Student: The target is the RNA-binding domain of transcription termination factor Rho from Streptobacillus moniliformis: LIYSYGELDIINETYGFLRNTPQNIDVYVSNSQIKKFGLRQGDVIVGEVRKPLNDEKNFGLLKLIYVNGEK

The starting antibody Fv, numbered sequentially along each chain, is: VH: QVQLQQSGPRLVRPSQTLSLTCAISGDSVSTLKVSWNWIRQSPSRGLEWLGYTLLRSFWDNDYAVSVKSRITVNPDTSRNQFTLQLNSVTPEDTALYYCARDNSNGSLGYWGQGTLVTVSS VL: QSALTQPASVSGSPGQSITISCTGTSSDLGDDNAVSWYQQHPDKAPKVLLYYDSKRASGVSSRFSGSKSGNTASLTISGLQAEDQADYHCSSIVYGPRYVFGGGTKLTVL

Predicted structure:
């Protein structure tokens, strides 16, 4: 289990990245996660993440825990 | 009206580098959070996404695993275009190549006219 | 091979409904993956029909509808017309982001 946090940067209506993470590697955030939880540009997110697989650049968000300190 | 105009050679020899250009009108390659993509199409593999360049907090790129070791996609802000370079080509790289812009909803909504590239001795 | 599996061909008569399937692994086509559908006539670039699984692009007839269940997305064309004869491609946004496509389906209107 790996945890991370960062500020959500939504690229288009489809996906985003958590920026300024403790691992200094962005966390990919999917469209379904953004829509399901009503996430907005600049939200501060804490969640469980997975490490990049061999050919991947970024961590992946697995589970949201907190949004702006709540939930 | 966003329009994409492709240019580049139609015949490339094996082991050489395939270079294509996509000129943009009606938009800027530097538009924030818009990806500029290359896709190719062949009878054996259908449509195959190759990679993009994207300006967000920095110029970001990602590429399909199948070509990642050989591909580069670059923006050219001064000419308002973006390019594809695919190194060390083989006949399996023969395809109809397209450039495309995302539609800001996860679909690729604007496509160039296509460039058929044959890789052959 | 294509990351997403589509039937190679389907056919239908004018006025009928047809459905084209698009299946992937849970990582390529699941809850977290936005699916788009494209129509491609001969010698033309693909044109977006649907995005976000089921939303129609601007100007696209309501005869085109989409759905996603489990790891399969479906494009349904009702009231089939001769001009619907074309190739149809599904795509999915996967982790990264990256795009993956199906192998394409040739629709013949008989």
């Amino acid at each position: 289990l790996i945890y991370s946090y960062g500020e959500l940067d939504i690229i288009n209506e489809t996906y985003g990245f958590l920026r300024n993470t403790p691992q200094n590697i962005d966390v990919y955030v999917s469209n379904s996660q953004i829509k399901k939880f009503g996430l907005r540009q600049g939200d501060v997110i804490v969640g469980e993440v997975r490490k990049p697989l061999n050919d991947e650049k970024n961590f992946g968000l697995l589970k949201l825990i907190y949004v702006n300190g709540e939930k | 009206q966003v329009q994409l105009q492709q240019s580049g050679p139609r015949l490339v020899r094996p082991s050489q580098t395939l270079s294509l250009t996509c000129a943009i009108s009606g938009d800027s390659v530097s538009t924030l959070k818009v990806s500029w993509n290359w896709i190719r199409q062949s009878p054996s593999r259908g449509l195959e996404w190759l990679g993009y360049t994207l300006l967000r907090s920095f110029w970001d790129n990602d590429y399909a695993v199948s070509v990642k070791s050989r591909i580069t996609v670059n923006p050219d802000t001064s000419r308002n275009q973006f390019t594809l370079q695919l190194n060390s080509v083989t006949p399996e790289d023969t395809a109809l190549y397209y450039c495309a812009r995302d539609n800001s909803n996860g679909s690729l909504g604007y496509w160039g006219q296509g460039t058929l590239v044959t890789v052959s001795s | 091979q294509s990351a997403l599996t589509q039937p190679a061909s389907v056919s239908g008569s004018p006025g009928q409904s047809i459905t084209i399937s698009c299946t992937g692994t849970s990582s390529d086509l699941g809850d977290d993956n936005a699916v788009s559908w494209y129509q491609q006539h001969p010698d033309k670039a693909p044109k977006v029909l649907l995005y976000y699984d089921s939303k129609r692009a601007s100007g696209v007839s309501s005869r085109f509808s989409g759905s996603k269940s489990g790891n399969t997305a479906s494009l349904t064309i009702s009231g089939l017309q001769a001009e619907d004869q074309a190739d149809y491609h599904c795509s999915s946004i996967v982790y990264g982001p990256r795009y993956v496509f199906g192998g394409g389906t040739k629709l013949t209107v008989l």

All structures and binding effects here are computed, and none has been tested experimentally.

Light-chain Gly96 grazes target Phe17, Tyr28 and Asn58. Tell me if proline in its place compromises binding.

Tutor: Yes, predicted binding is compromised, so the starting design remains the baseline. Proline rests against target Glu56, but heavy-chain packing on target Ile11 is lost. Its ring may overconstrain the CDR-L3 loop.

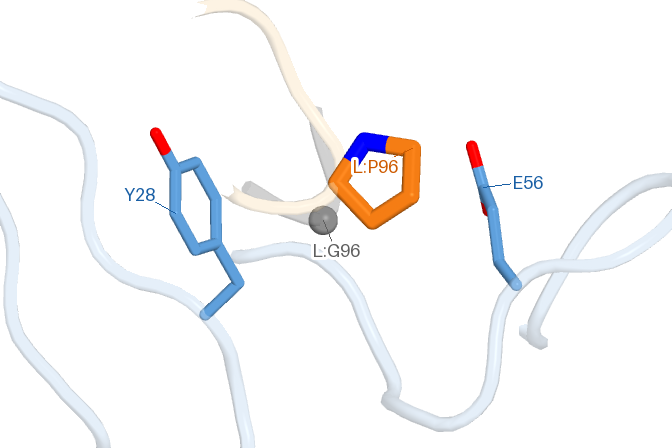
Proline in place of light-chain Gly96, with the old residue gray, the new orange, and target Tyr28 and Glu56 blue. Dashes in these pictures mark polar contacts in a single prediction; the text goes by what most predictions agree on, which may be fewer bonds.

Student: Heavy-chain Ser104 brushes target Asn12 and Glu13, while light-chain Tyr95 packs against target Tyr28, Arg50, Glu56, Phe59 and Gly60. Is lysine in place of Ser104, with histidine in place of Tyr95, likely to harm binding?

Tutor: No, the pair is predicted to be beneficial and joins the baseline. Lysine meets target Asn12. Histidine keeps the Tyr28 and Glu56 packing and hydrogen-bonds to Arg50. A smaller polar ring may suit that site, though this trial cannot separate the mutations.

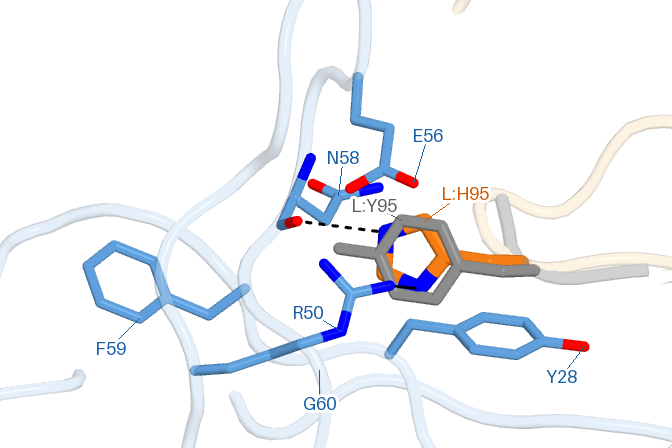
Histidine in place of light-chain Tyr95, near target Tyr28, Arg50, Glu56 and Asn58.

Student: Heavy-chain Ser35 and Asn103 have no lasting target contacts. Would a variant with threonine and glycine in their respective places bind less well?

Tutor: No, it is predicted to bind better, and both carry forward. Threonine only skims target Asn12 and Tyr15, and glycine makes no steady contact, but heavy-chain Lys33 gains a backbone hydrogen bond with Asn12. The benefit may come through loop shape.

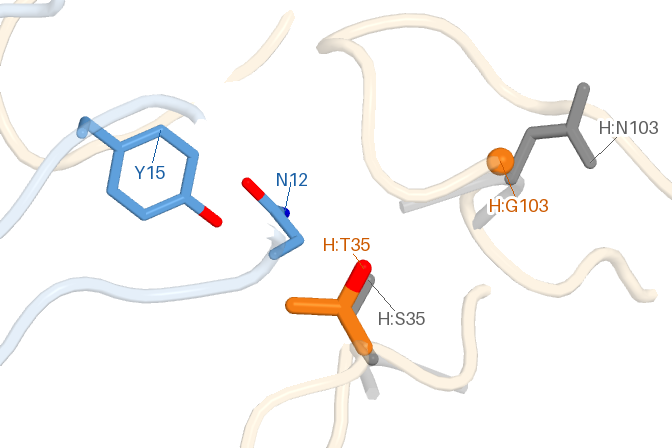
Threonine and glycine in place of heavy-chain Ser35 and Asn103, with target Asn12 and Tyr15.

Student: Light-chain Asp31 hydrogen-bonds through its backbone to target Ser32, and light-chain Val94 grazes target Tyr28. Does threonine in place of Asp31, with methionine in place of Val94, strengthen the hold?

Tutor: No, modelled binding gets weaker. Both contacts survive, but the salt bridge from heavy-chain Arg56 to target Asp9 disappears. The local contacts don't explain why.

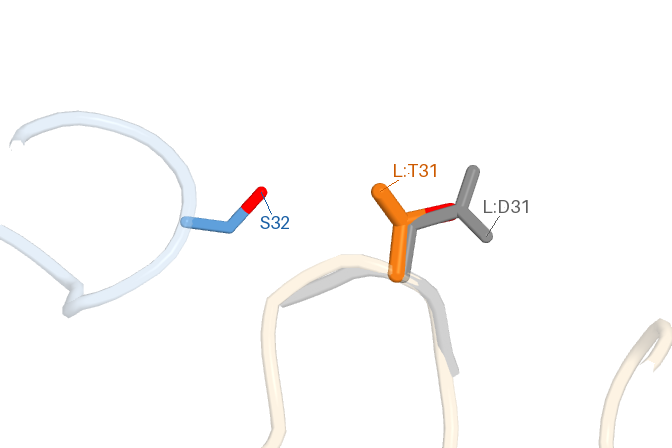
Threonine in place of light-chain Asp31, beside target Ser32.

Student: Heavy-chain Lys104 and Asn105, in CDR-H3, lightly touch the target around Asn12 and Thr14. True or false: serine in place of each would favor binding.

Tutor: False; it is predicted to disfavor binding. Ser104 stays peripheral and the Ser105 backbone bonds to target Thr14, but heavy-chain contacts with target Asp9 and Ile11 are lost. Either mutation might unsettle neighboring loops.

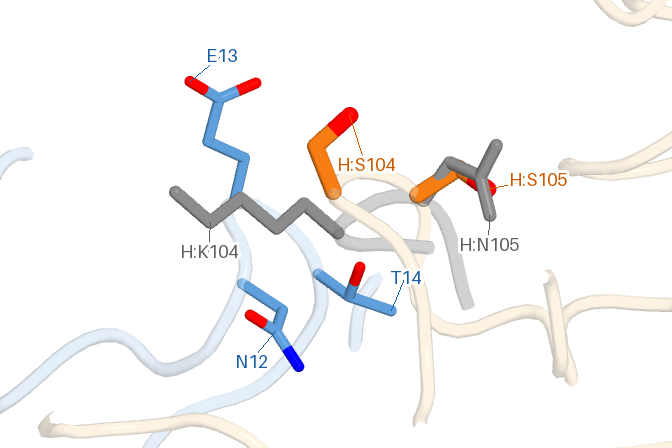
Serines in place of heavy-chain Lys104 and Asn105, with target Asn12, Glu13 and Thr14.

Student: Heavy-chain Asp60 forms a salt bridge with target Lys57, and light-chain Ile93 lies against target Tyr15. Tell me if tyrosine in place of Asp60, with arginine in place of Ile93, compromises binding.

Tutor: Yes, severely in the prediction, and the antibody can no longer be placed reliably. Removing a charge pair and putting charge at a hydrophobic contact are both plausible causes.

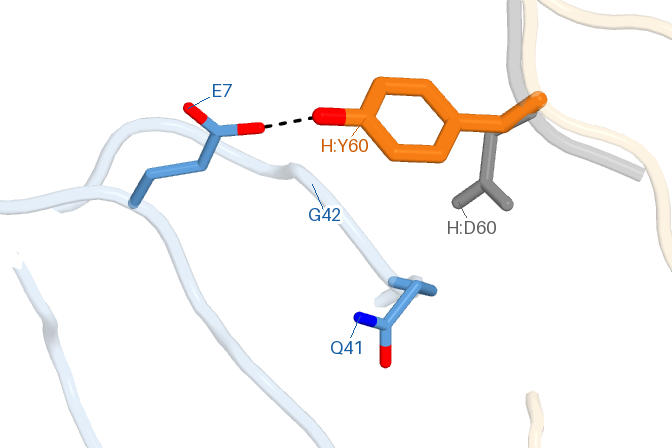
Tyrosine in place of heavy-chain Asp60, with the old binder overlaid on the new pose near target Glu7, Gln41 and Gly42.

Student: Heavy-chain Thr35 and light-chain Tyr99 both brush target Asn12. Is serine in place of Thr35, with arginine in place of Tyr99, likely to be harmful?

Tutor: Yes, harm is predicted. Neither new residue holds a target contact, and heavy-chain Lys33 and Asp102 lose hydrogen bonds to Asn12. One or both old residues may support that network.

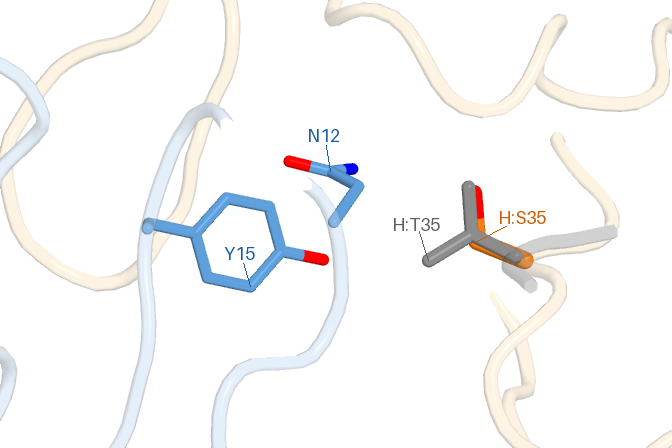
Serine in place of heavy-chain Thr35, with target Asn12 and Tyr15.

Student: The backbone of light-chain Gly96 now bonds to target Asn58. Would the variant with proline in its place bind less well than this baseline?

Tutor: Yes, it is expected to bind far less well. Proline again meets target Glu56, but the Asn58 bond goes. Its restricted backbone and missing amide hydrogen probably suit this turn poorly.

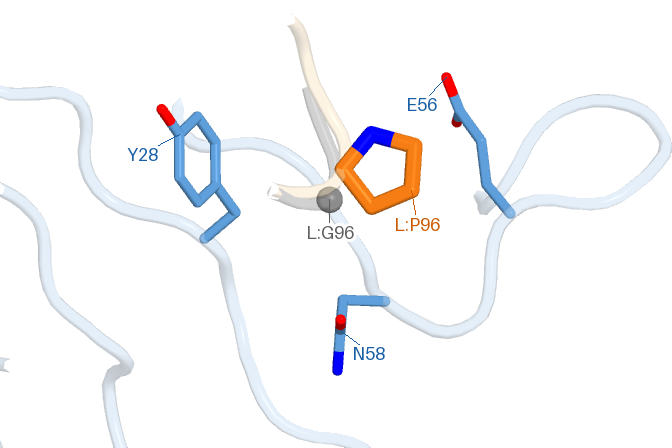
Proline in place of light-chain Gly96, near target Tyr28, Glu56 and Asn58.

Student: Heavy-chain Lys33 pairs with target Asp9 and contacts Ile11 and Asn12; light-chain Arg98 bonds to the target's Asp55 backbone. Does leucine in place of Lys33, with asparagine in place of Arg98, strengthen the hold?

Tutor: No, predicted binding gets much weaker. Leucine keeps the Asn12 backbone bond and meets target Gln41 but loses the salt bridge, while asparagine has no steady contact. Removing positive charge near two target aspartates may be costly, though either mutation could dominate.

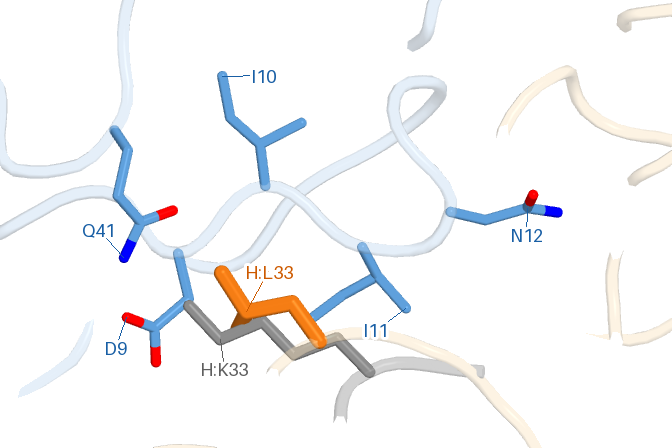
Leucine in place of heavy-chain Lys33, near target Asp9, Ile11, Asn12 and Gln41.

Student: True or false: asparagine in place of light-chain Asp31, whose backbone bonds to target Ser32, would favor binding.

Tutor: False; computed binding declines. Asparagine only grazes Ser32. The threonine variant also fared worse, so the negative charge may matter.

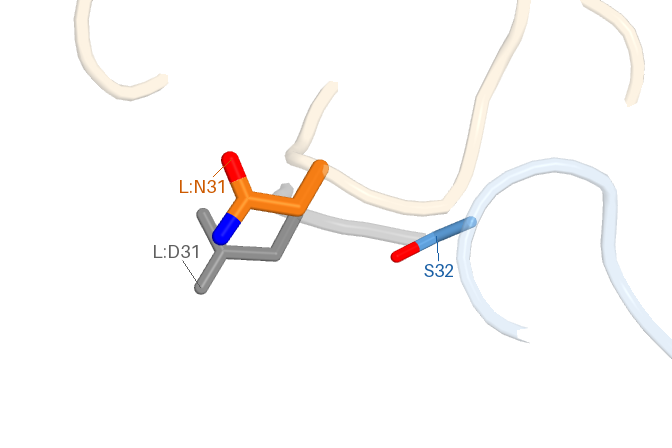
Asparagine in place of light-chain Asp31, beside target Ser32.

Student: Light-chain His95 hydrogen-bonds to target Arg50 and the Asn58 backbone. Tell me if restoring tyrosine in its place compromises binding.

Tutor: Yes, predicted binding suffers greatly. Tyrosine packs against target Tyr28 and Gly60 and bonds to the Leu61 backbone, but loses both of histidine's bonds. This isolates histidine's value, which probably lies in fitting those polar partners.

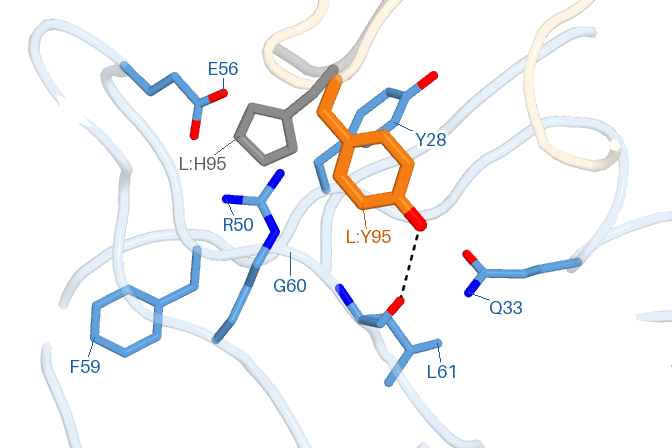
Tyrosine in place of light-chain His95, near target Tyr28, Arg50, Gly60 and Leu61.

Student: Light-chain Pro97 sits against target Tyr15, Phe17 and Tyr28. Is glycine in its place likely to be harmful?

Tutor: No, it is predicted to help and enters the baseline. Glycine merely skims the two tyrosines, but elsewhere heavy-chain Lys104 meets target Glu13, heavy-chain Asn105 bonds to target Asn12, and light-chain Asp32 bonds to target Ser30. Less bulk or more flexibility may let the other loops settle.

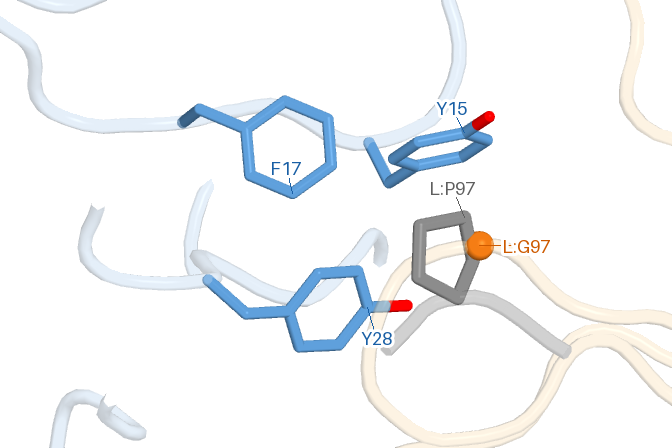
Glycine in place of light-chain Pro97, near target Tyr15, Phe17 and Tyr28.

Student: Light-chain Asp32 bonds to target Ser30 and Ser32, and light-chain Ile93 contacts target Tyr15. Would a variant with histidine in place of Asp32 and leucine in place of Ile93 bind less well?

Tutor: Yes, far less well by prediction, with no trustworthy pose to inspect. Histidine might disrupt the serine bonds, or leucine's different branching might fit poorly.

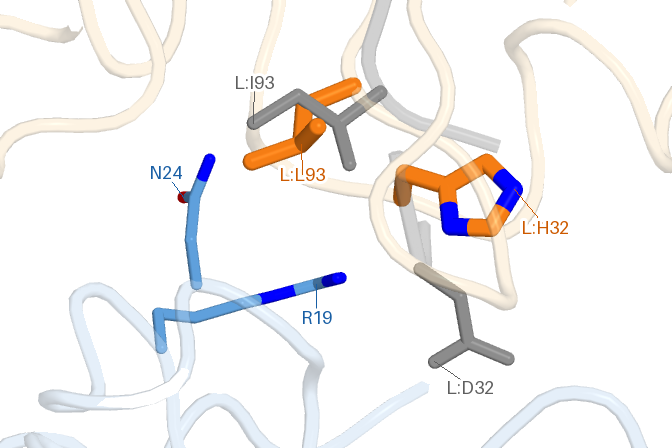
Histidine and leucine in place of light-chain Asp32 and Ile93, with the old binder overlaid on the new pose near target Arg19 and Asn24.

Student: Heavy-chain Asp102 packs against target Asn12, which light-chain Tyr99 brushes. Does methionine in place of Asp102, with isoleucine in place of Tyr99, strengthen the hold?

Tutor: No, modelled binding stays roughly where it was, and the baseline stands. Methionine preserves the packing; isoleucine makes no lasting contact. Asn12 gains bonds to heavy-chain Thr35 and loses one to heavy-chain Asn105, perhaps an even trade.

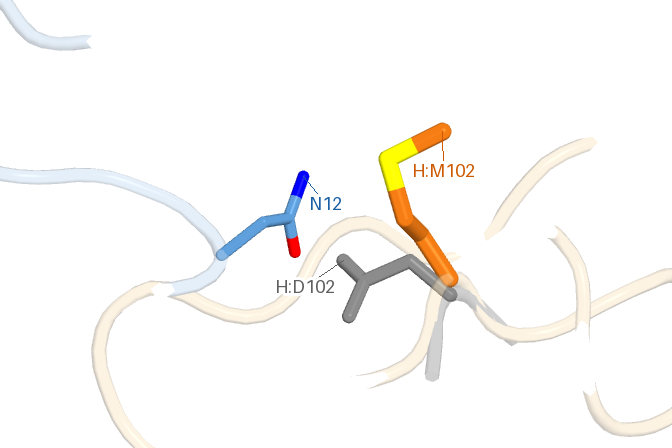
Methionine in place of heavy-chain Asp102, beside target Asn12.

Student: Heavy-chain Lys33 still bridges to target Asp9. True or false: methionine in its place would favor binding.

Tutor: False; predicted binding is essentially unaffected, so lysine stays. Methionine packs against target Asp9 and Ile11 and keeps the Asn12 backbone bond. The charge thus seems replaceable, suggesting that the earlier leucine variant suffered from branching or from losing light-chain Arg98.

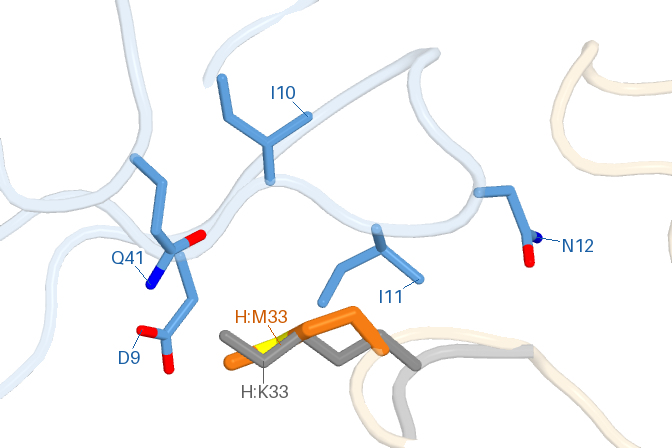
Methionine in place of heavy-chain Lys33, near target Asp9, Ile11 and Asn12.

Student: Light-chain Gly97 skims target Tyr15 and Tyr28. Is tryptophan in its place likely to be harmful?

Tutor: Yes, it is predicted to be very harmful. Tryptophan presses against target Asn12, Thr14 and Tyr15, but the contacts gained with glycine vanish. Its bulk probably displaces the neighboring loops.

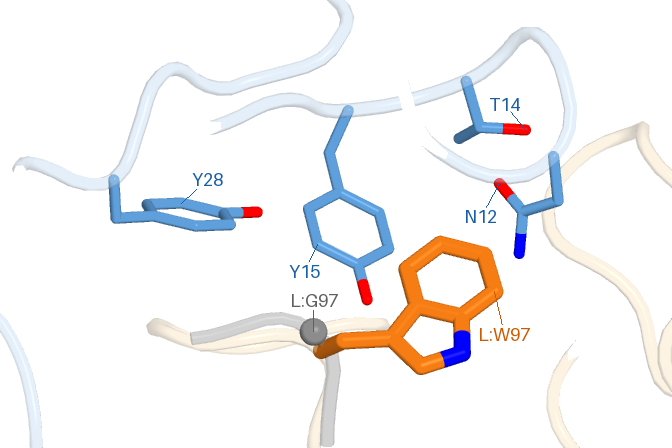
Tryptophan in place of light-chain Gly97, near target Asn12, Thr14, Tyr15 and Tyr28.

Student: Heavy-chain Asp102 contacts target Asn12, and light-chain Ala34 grazes target Asn31. Would a variant with methionine in place of Asp102 and valine in place of Ala34 bind less well?

Tutor: Yes, slightly less well in the prediction. Methionine packs against target Ile11 and Asn12, and valine against Asn31, but light-chain Tyr52 loses its hold on target Thr14. Valine may crowd it, though no trial isolates that mutation.

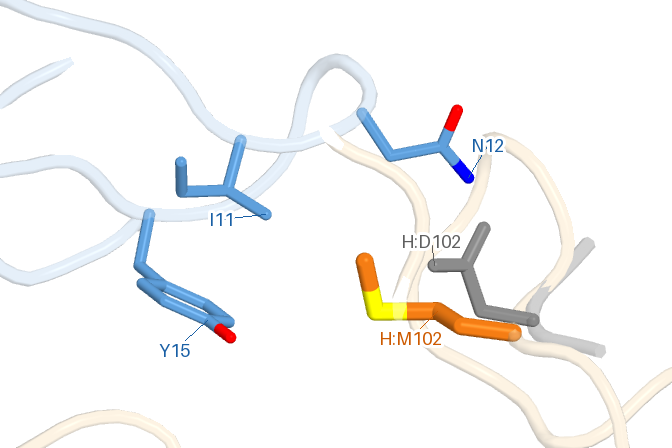
Methionine in place of heavy-chain Asp102, near target Ile11, Asn12 and Tyr15.

Student: Which design is best overall?

Tutor: This one, predicted to bind far better than the start: VH: QVQLQQSGPRLVRPSQTLSLTCAISGDSVSTLKVTWNWIRQSPSRGLEWLGYTLLRSFWDNDYAVSVKSRITVNPDTSRNQFTLQLNSVTPEDTALYYCARDGKNGSLGYWGQGTLVTVSS VL: QSALTQPASVSGSPGQSITISCTGTSSDLGDDNAVSWYQQHPDKAPKVLLYYDSKRASGVSSRFSGSKSGNTASLTISGLQAEDQADYHCSSIVHGGRYVFGGGTKLTVL

It carries heavy-chain Thr35, Gly103 and Lys104, plus light-chain His95 and Gly97.

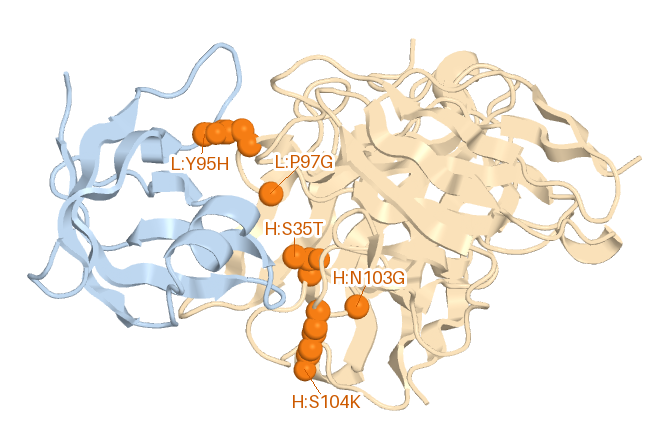
The final complex, with the target pale blue, the binder pale orange and the changed side chains as orange spheres.

Student: What does this target want from a binder?

Tutor: In the light chain, the predictions favor a compact polar ring, histidine, at 95 against target Tyr28 and Arg50, followed by glycines at 96 and 97. They favor keeping aspartates at 31 and 32 by the target's serines, Ile93 on target Tyr15 and Arg98 by target Asp55, although of these four only Asp31 is changed alone.

In the heavy chain, the favored design pairs Arg56 with target Asp9 and Asp26, and Asp60 with target Lys57, while backbone hydrogen bonds hold target Asn12 and Thr14. Position 33 accepts a long unbranched side chain, either lysine or methionine.

The predictions argue against light-chain tyrosine at 95, proline at 96 and bulk at 97. Extra packing at one residue seems a poor bargain when it costs the surrounding loops their hydrogen bonds.